Nanobody recognition of the UPF0225 protein Deima_1782

A surface that mixes oily side chains with charged ones poses a double problem: a binder must cover the former without stranding the latter away from water or a partner. The bacterial UPF0225 protein Deima_1782 presented such a site, built mainly of strands and loops, to a 113-residue nanobody. All structures and binding outcomes described here were predicted by computation, and none came from an assay.

Target sequence: MSTFSASTYPPFKPCPCGSGRSYSACCAPRHDGSRPAETAEALMRSRYSAYVLNIEPYIRASWHPDTCPEDLLLNDGTKWLSLKITGTEAGGPDDERGTVSFDAMYHLHGRKRRLRERSEFTRLNGAWVYVDGVIS

Starting nanobody: DVQLVESGGGLVQPGGSLRLSCAASESILRFYILAWYRQGPGEQRELVAVIDSDGDPSYADSVKGRFTISRDNAKNMVYLLMSNLRPEDTAVYYCNRFPQGPWGQGTQVTVSS

The predicted pose of the binder on its target:
């Protein structure tokens, strides 16, 4: 069980996912495994926070093994700035599948840029995992 | 799944040029942010150029002014035109969707010193 975020990111600071809650009250329990994500949106927020905090084991563990890239590149110069959830379809506590649409702002090559994605999620052995995403 | 296949690598003298190609398996390429990456001997993979869905490119400082990324959505192709090549440009070059996607085998570029 990975606990990487507990030693390096202050629990009282705003969660990187932009929920308005502290890290300890939002994504930290997903990262340390004490309260896995209950919805596709919660998983999406926790994965975004893991990208910001460079928690590769969580990114990999929360990715469907059939679609997870064999190599993850986290130190490519991209700085993630913000996340805005723009919509969801299904993905609730009782669902088996769901989608989350979002905008993410990032800085790369001296410029601020935007990524828009619709991410697909499913349950694998009862836990939400990321499957794949398309830019919409 | 969209698969991206790189080609066009080879051996070139310093100061030379090459054009790398990246073919997509499906016609939805226009919706992706696309990037070229490279990995030199004993180095970590590096993002060298990105082009968004509107065709707006940007480049790492190490290749600015020498490399040009472009896309042809009608042909499902992404290109990297490399000019004024240097020995430090020697690497396996990969095309992928940004920020993460499955990696292909890449195409080797070797710039002899």

Residues are numbered sequentially along each chain, not by an antibody scheme. At the start, the binder's CDR1 lay against the target's I135, CDR2 ran along the target's L108 to R113, and CDR3 reached the target's W80 and its neighbours. Each candidate carried replacements in the working design, the best binder found up to that point.

The first candidate, V50→P + P57→K, was predicted to bind more strongly than the starting nanobody. In CDR2, V50 had rested on the target's L108, and proline touched the target's R113 as well. Lysine kept the backbone hydrogen bond from position 57 to the target's R111. The salt bridge to the target's R113 passed from the binder's D52 to D56, and framework L47 gained a backbone hydrogen bond to the target's H109, although the binder's F98 lost some packing. Relocating a proline may have settled CDR2 more favorably, but neither replacement was tested alone. This became the working design.

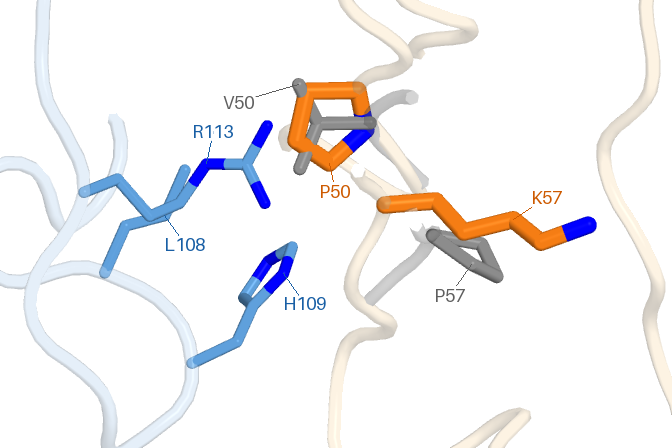
V50→P + P57→K near the target's L108, H109 and R113, with old side chains gray, new ones orange and target residues blue. Each close-up shows one of several predicted models, with close polar atoms joined by dashes; the discussion ignores those that don't recur across predictions.

When Y32→I + D56→N + P99→S was introduced, predicted binding fell sharply. No reliable complex emerged, leaving only the former contacts as evidence. The binder's D56 had paired with the target's R111 and R113, which neutral asparagine could not do ionically. P99 in CDR3 had lain against the target's W80 and L115, a poor setting for polar serine, while Y32 in CDR1 had only grazed the target. The working design stood.

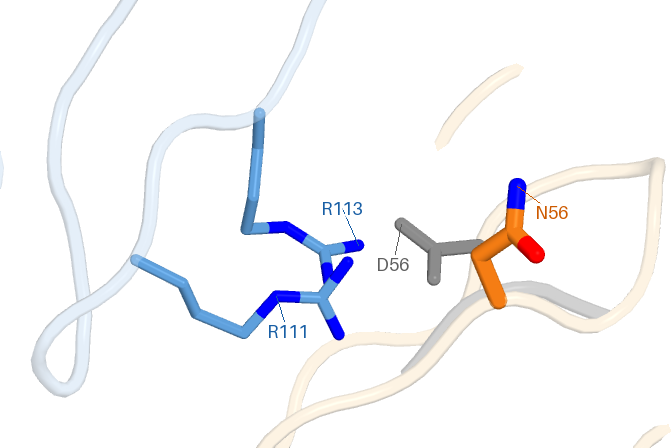
D56→N, overlaid on the earlier design's pose, beside the target's R111 and R113.

The D56→E + F98→L variant, set against the working design, was a far weaker binder in the prediction and could not be placed with confidence. Glutamate kept the charge but may have carried it too far for the target's arginines. Leucine lacked the flat ring with which F98, in CDR3, had met the target's T78, W80 and Y106. Either change could have been responsible, and neither was kept.

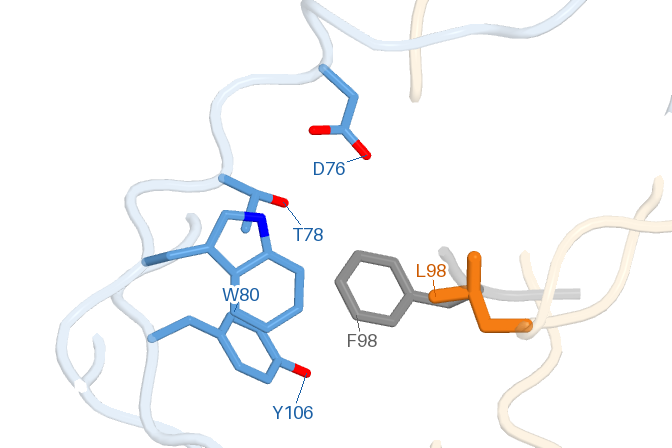
F98→L among the target's D76, T78, W80 and Y106.

The binder bearing F31→L + K57→L + S58→T was predicted to engage the target more tightly than the working design did. In CDR1, leucine preserved phenylalanine's packing on the target's V134 and its main-chain hydrogen bond with I135. In CDR2, L57 still bonded through the backbone to the target's R111, while T58 retained serine's hydrogen bond and packing with the target's H109 and added contact with R111. The binder's A60 also met that histidine, though D56 lost a backbone bond to the target's R113. Threonine's extra methyl group and the removal of a positive charge near arginines were both plausible benefits. All three replacements passed into the working design.

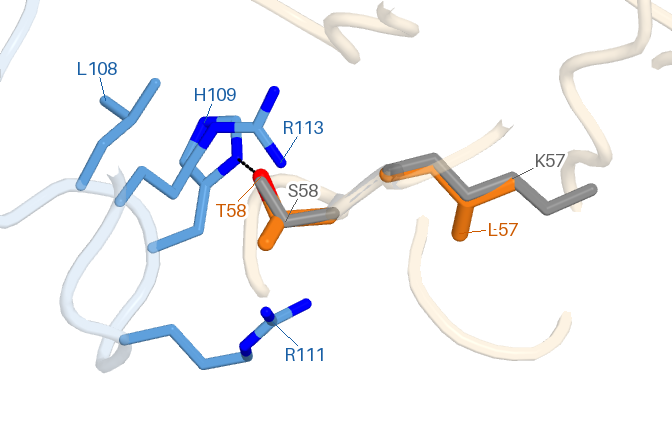
S58→T and K57→L beside the target's L108, H109, R111 and R113.

With F98→W + Q100→L, predicted binding weakened greatly, and the model found no dependable pose. The binder's Q100 had packed against the target's Y51, W63, L72 and L73 while hydrogen-bonding to the L73 backbone. Leucine offered a nonpolar surface but no amide for that bond, and tryptophan may have overfilled the space at 98. The pair was dropped.

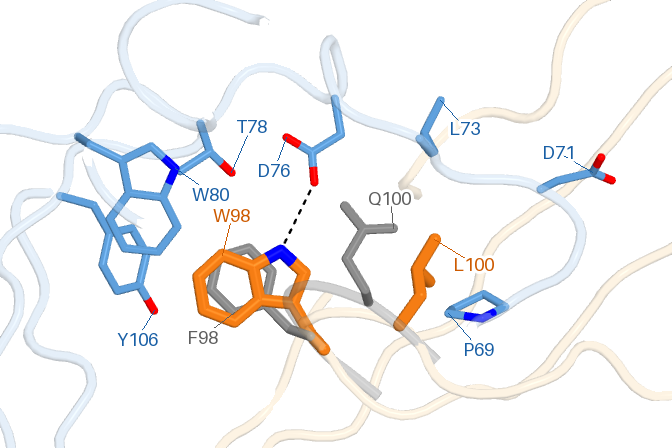
F98→W + Q100→L with the target's P69, D71, L73, D76, T78, W80 and Y106.

The candidate P99→L + G101→A was computed to bind much more weakly than the working design. In CDR3, leucine stayed on the target's W80 but exchanged L115 for I135, and alanine pressed on the target's P69, which glycine had scarcely reached. The binder's I33 and R45 gained contacts, but L31 lost its hold on the target's V134 and I135, and R97 lost its salt bridge to the target's D132. Replacing two residues that shape the backbone seemed to have shifted the wider interface. Neither was retained.

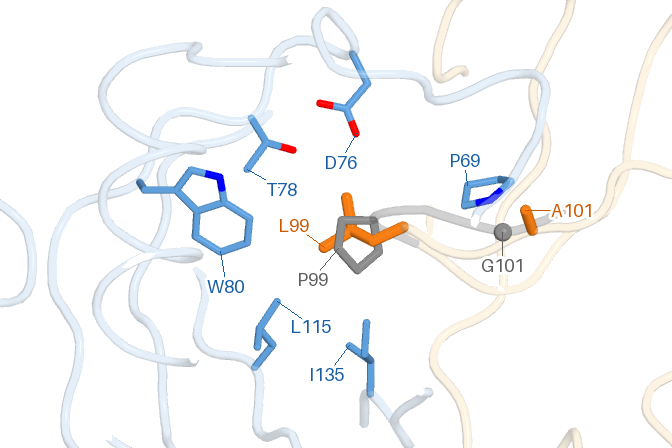
P99→L + G101→A with the target's P69, D76, T78, W80, L115 and I135.

Making Y59→L + P102→I sent predicted binding steeply down. The backbone hydrogen bond from Y59 in CDR2 to the target's H109 disappeared, as did the one from the binder's L47, while T58 and A60 formed such bonds instead. In CDR3, isoleucine packed on the target's T67, where proline had only brushed P69. The binder's R45 traded packing on the target's L73 for a salt bridge with D71, and P50 left the target's R113. The new contacts apparently did not repay the rearrangement, and the working design was unchanged.

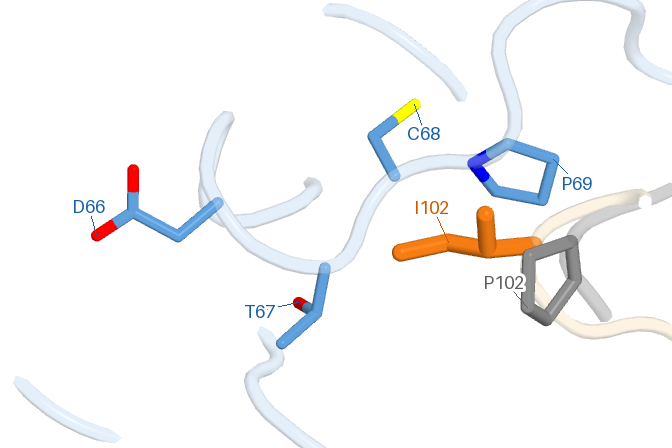
P102→I near the target's D66, T67, C68 and P69.

The I33→L + D52→L + P99→H variant was predicted to be a much poorer binder than the working design, with no credible pose. Leucine altered the branching of a CDR1 side chain that had rested on the target's I135, and histidine brought a larger, polar ring to the target's W80 and L115. The binder's D52 had hardly touched the target's R113, but its charge may still have helped. The variant was set aside.

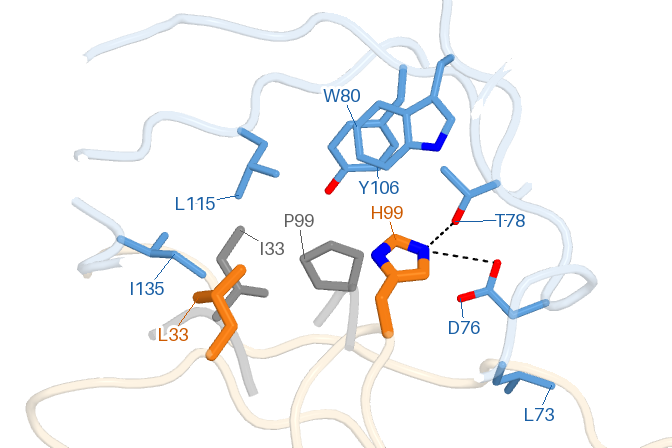
P99→H and I33→L with the target's L73, D76, T78, W80, Y106, L115 and I135.

The binder bearing L57→M + Y59→W was expected to hold the target far less tightly than the working design. Both CDR2 positions kept their backbone hydrogen bonds, to the target's R111 and H109 respectively. The binder's P50 lost contact with the target's R113, but D56 and T58 gained contacts there, and R45 paired with the target's D71. These changes did not explain so large a loss. The working design was kept.

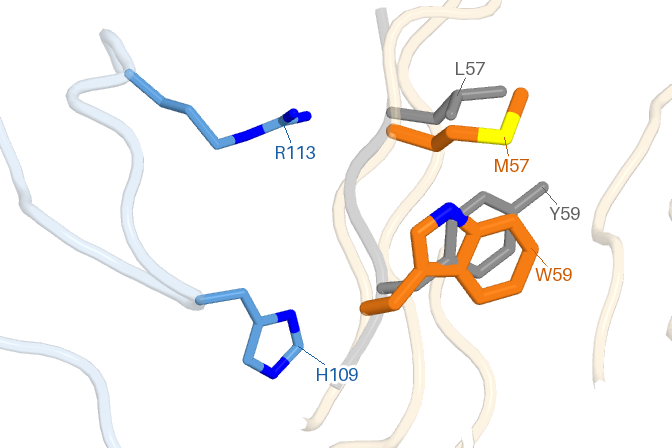
L57→M + Y59→W near the target's H109 and R113.

With T58→V + Y59→H + F98→M, modelled binding deteriorated severely and the pose became uncertain. Valine matched threonine's shape but lacked the hydroxyl that could bond to the target's H109. Histidine shortened the aromatic side chain at 59, and methionine put a flexible chain where a ring had met the target's W80 and Y106. The effects could not be separated, and none of the three was adopted.

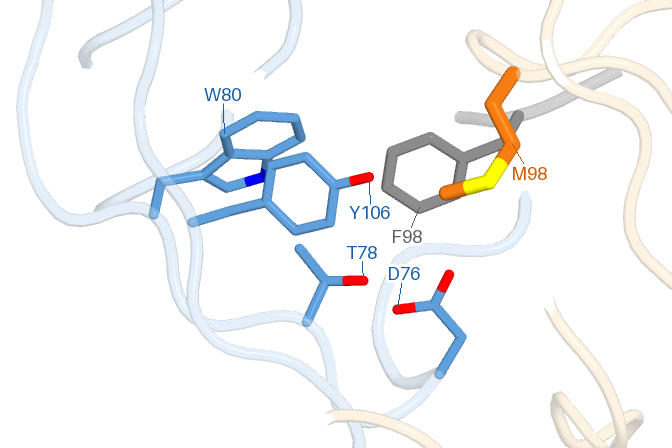
F98→M, overlaid on the earlier design's pose, among the target's D76, T78, W80 and Y106.

The candidate T58→Y + Y59→F was predicted to bind far more weakly than the working design, and yielded no trustworthy complex. Tyrosine at 58 was probably too long to reproduce threonine's fit against the target's H109 and R111. Phenylalanine removed only a hydroxyl from a residue that had bonded to that histidine through the backbone, but it could not be assumed harmless. Both were discarded.

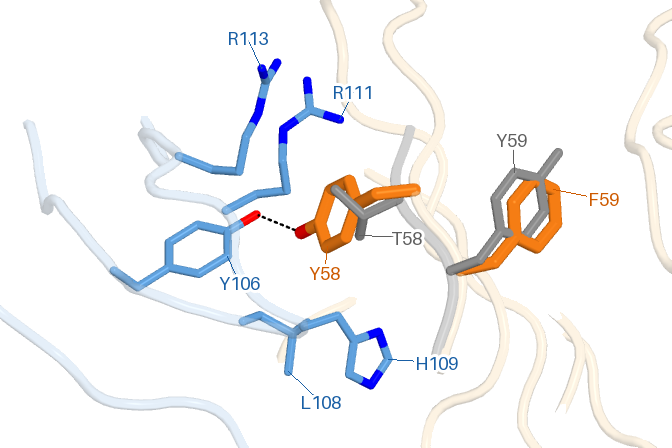
T58→Y + Y59→F beside the target's Y106, L108, H109, R111 and R113.

On introducing Y59→E + P99→L, computed binding dropped heavily, and no pose was convincing. Glutamate replaced an aromatic ring with a charge near the target's H109, while leucine again removed the proline that had fitted the target's W80 and L115. L99 had earlier allowed a pose alongside A101, so E59 may have added damage of its own. The working design remained.

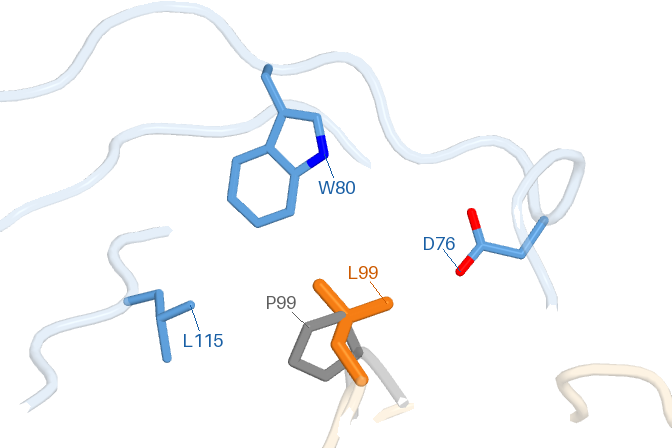
P99→L near the target's D76, W80 and L115.

The L31→G + P50→V variant was a markedly weaker binder than the working design by prediction, and its placement was unresolved. Glycine removed the side chain that covered the target's V134 and may have loosened the backbone that paired with I135. Valine undid the proline lying on the target's L108 and R113, although the starting nanobody had docked with V50. That cast some suspicion on glycine, and neither change was carried forward.

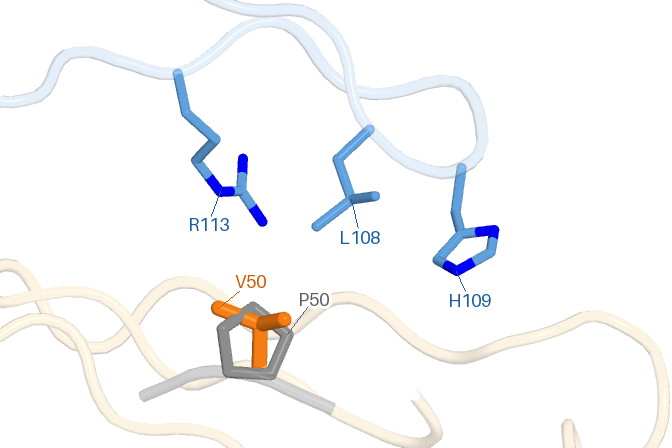
P50→V beside the target's L108, H109 and R113.

The binder bearing P50→V + T58→D + F98→W was predicted to grip the target much less tightly than the working design, again without an assured pose. Besides losing the proline, it gave up the threonine methyl near the target's H109 and R111 and enlarged the ring facing the target's W80. Any attraction between aspartate and the target's arginines was seemingly insufficient, and the candidate was not kept.

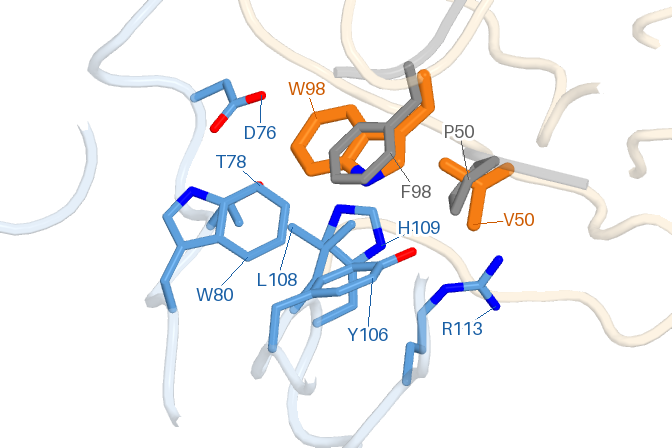
F98→W and P50→V, overlaid on the earlier design's pose, with the target's D76, T78, W80, Y106, L108, H109 and R113.

With I33→V + F98→N + G101→S, predicted binding declined drastically and no binding mode could be trusted. Valine offered less surface to the target's I135, asparagine placed a small polar amide against the target's W80 and Y106, and serine may have restricted CDR3 near the target's P69. Lost nonpolar packing was a likely cause, and the working design stayed as it was.

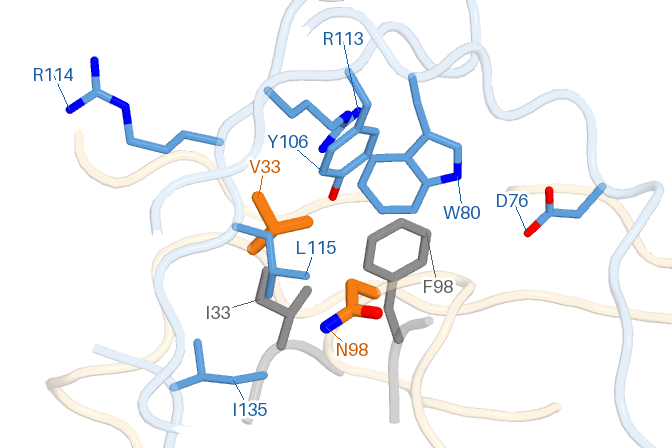
F98→N and I33→V with the target's D76, W80, Y106, R113, R114, L115 and I135.

The best design overall therefore carried F31→L + V50→P + P57→L + S58→T. It was predicted to bind more strongly than the starting nanobody, through a confidently modelled interface.

Final nanobody: DVQLVESGGGLVQPGGSLRLSCAASESILRLYILAWYRQGPGEQRELVAPIDSDGDLTYADSVKGRFTISRDNAKNMVYLLMSNLRPEDTAVYYCNRFPQGPWGQGTQVTVSS

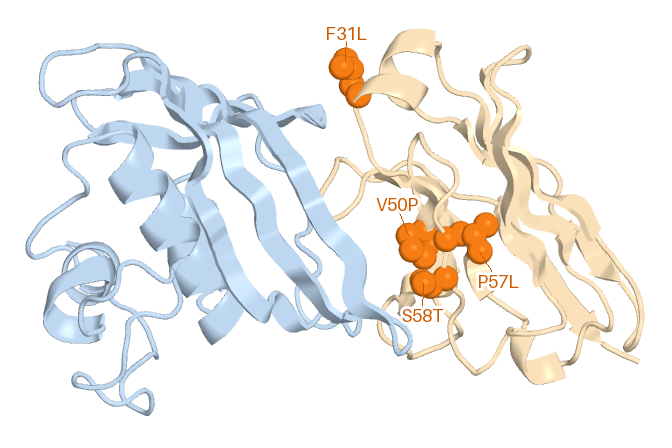
The final complex, with the target pale blue, the binder pale orange and side chains that differ from the start as orange spheres.

The predictions favored a CDR2 fitted closely to the target's L108 to R113, with proline at 50, aspartate at 56 facing the arginines, and a small hydroxyl-bearing residue, threonine in the best design, at 58. Positions 57 and 59 bonded through the backbone, yet their side chains were not freely exchangeable: leucine and tyrosine were the preferred pair. In CDR3, the favored arrangement was R97 opposite the target's D132, F98 and P99 against the target's W80, and Q100 supplying both packing and a hydrogen bond at the target's L73. Nonpolar residues at binder positions 31 to 33 covered the target's V134 and I135, while framework Y37, R45 and W103 enclosed the target's L73.

The predictions argued against removing the charge or changing the reach at binder position 56, placing bulk at 58, stripping the side chain from 31, or disturbing the prolines and glycine of CDR3. Every candidate that replaced Y59, F98 or P99 was predicted to bind far more weakly. Because replacements always came in groups, these preferences were inferences from combinations, not verdicts on single residues.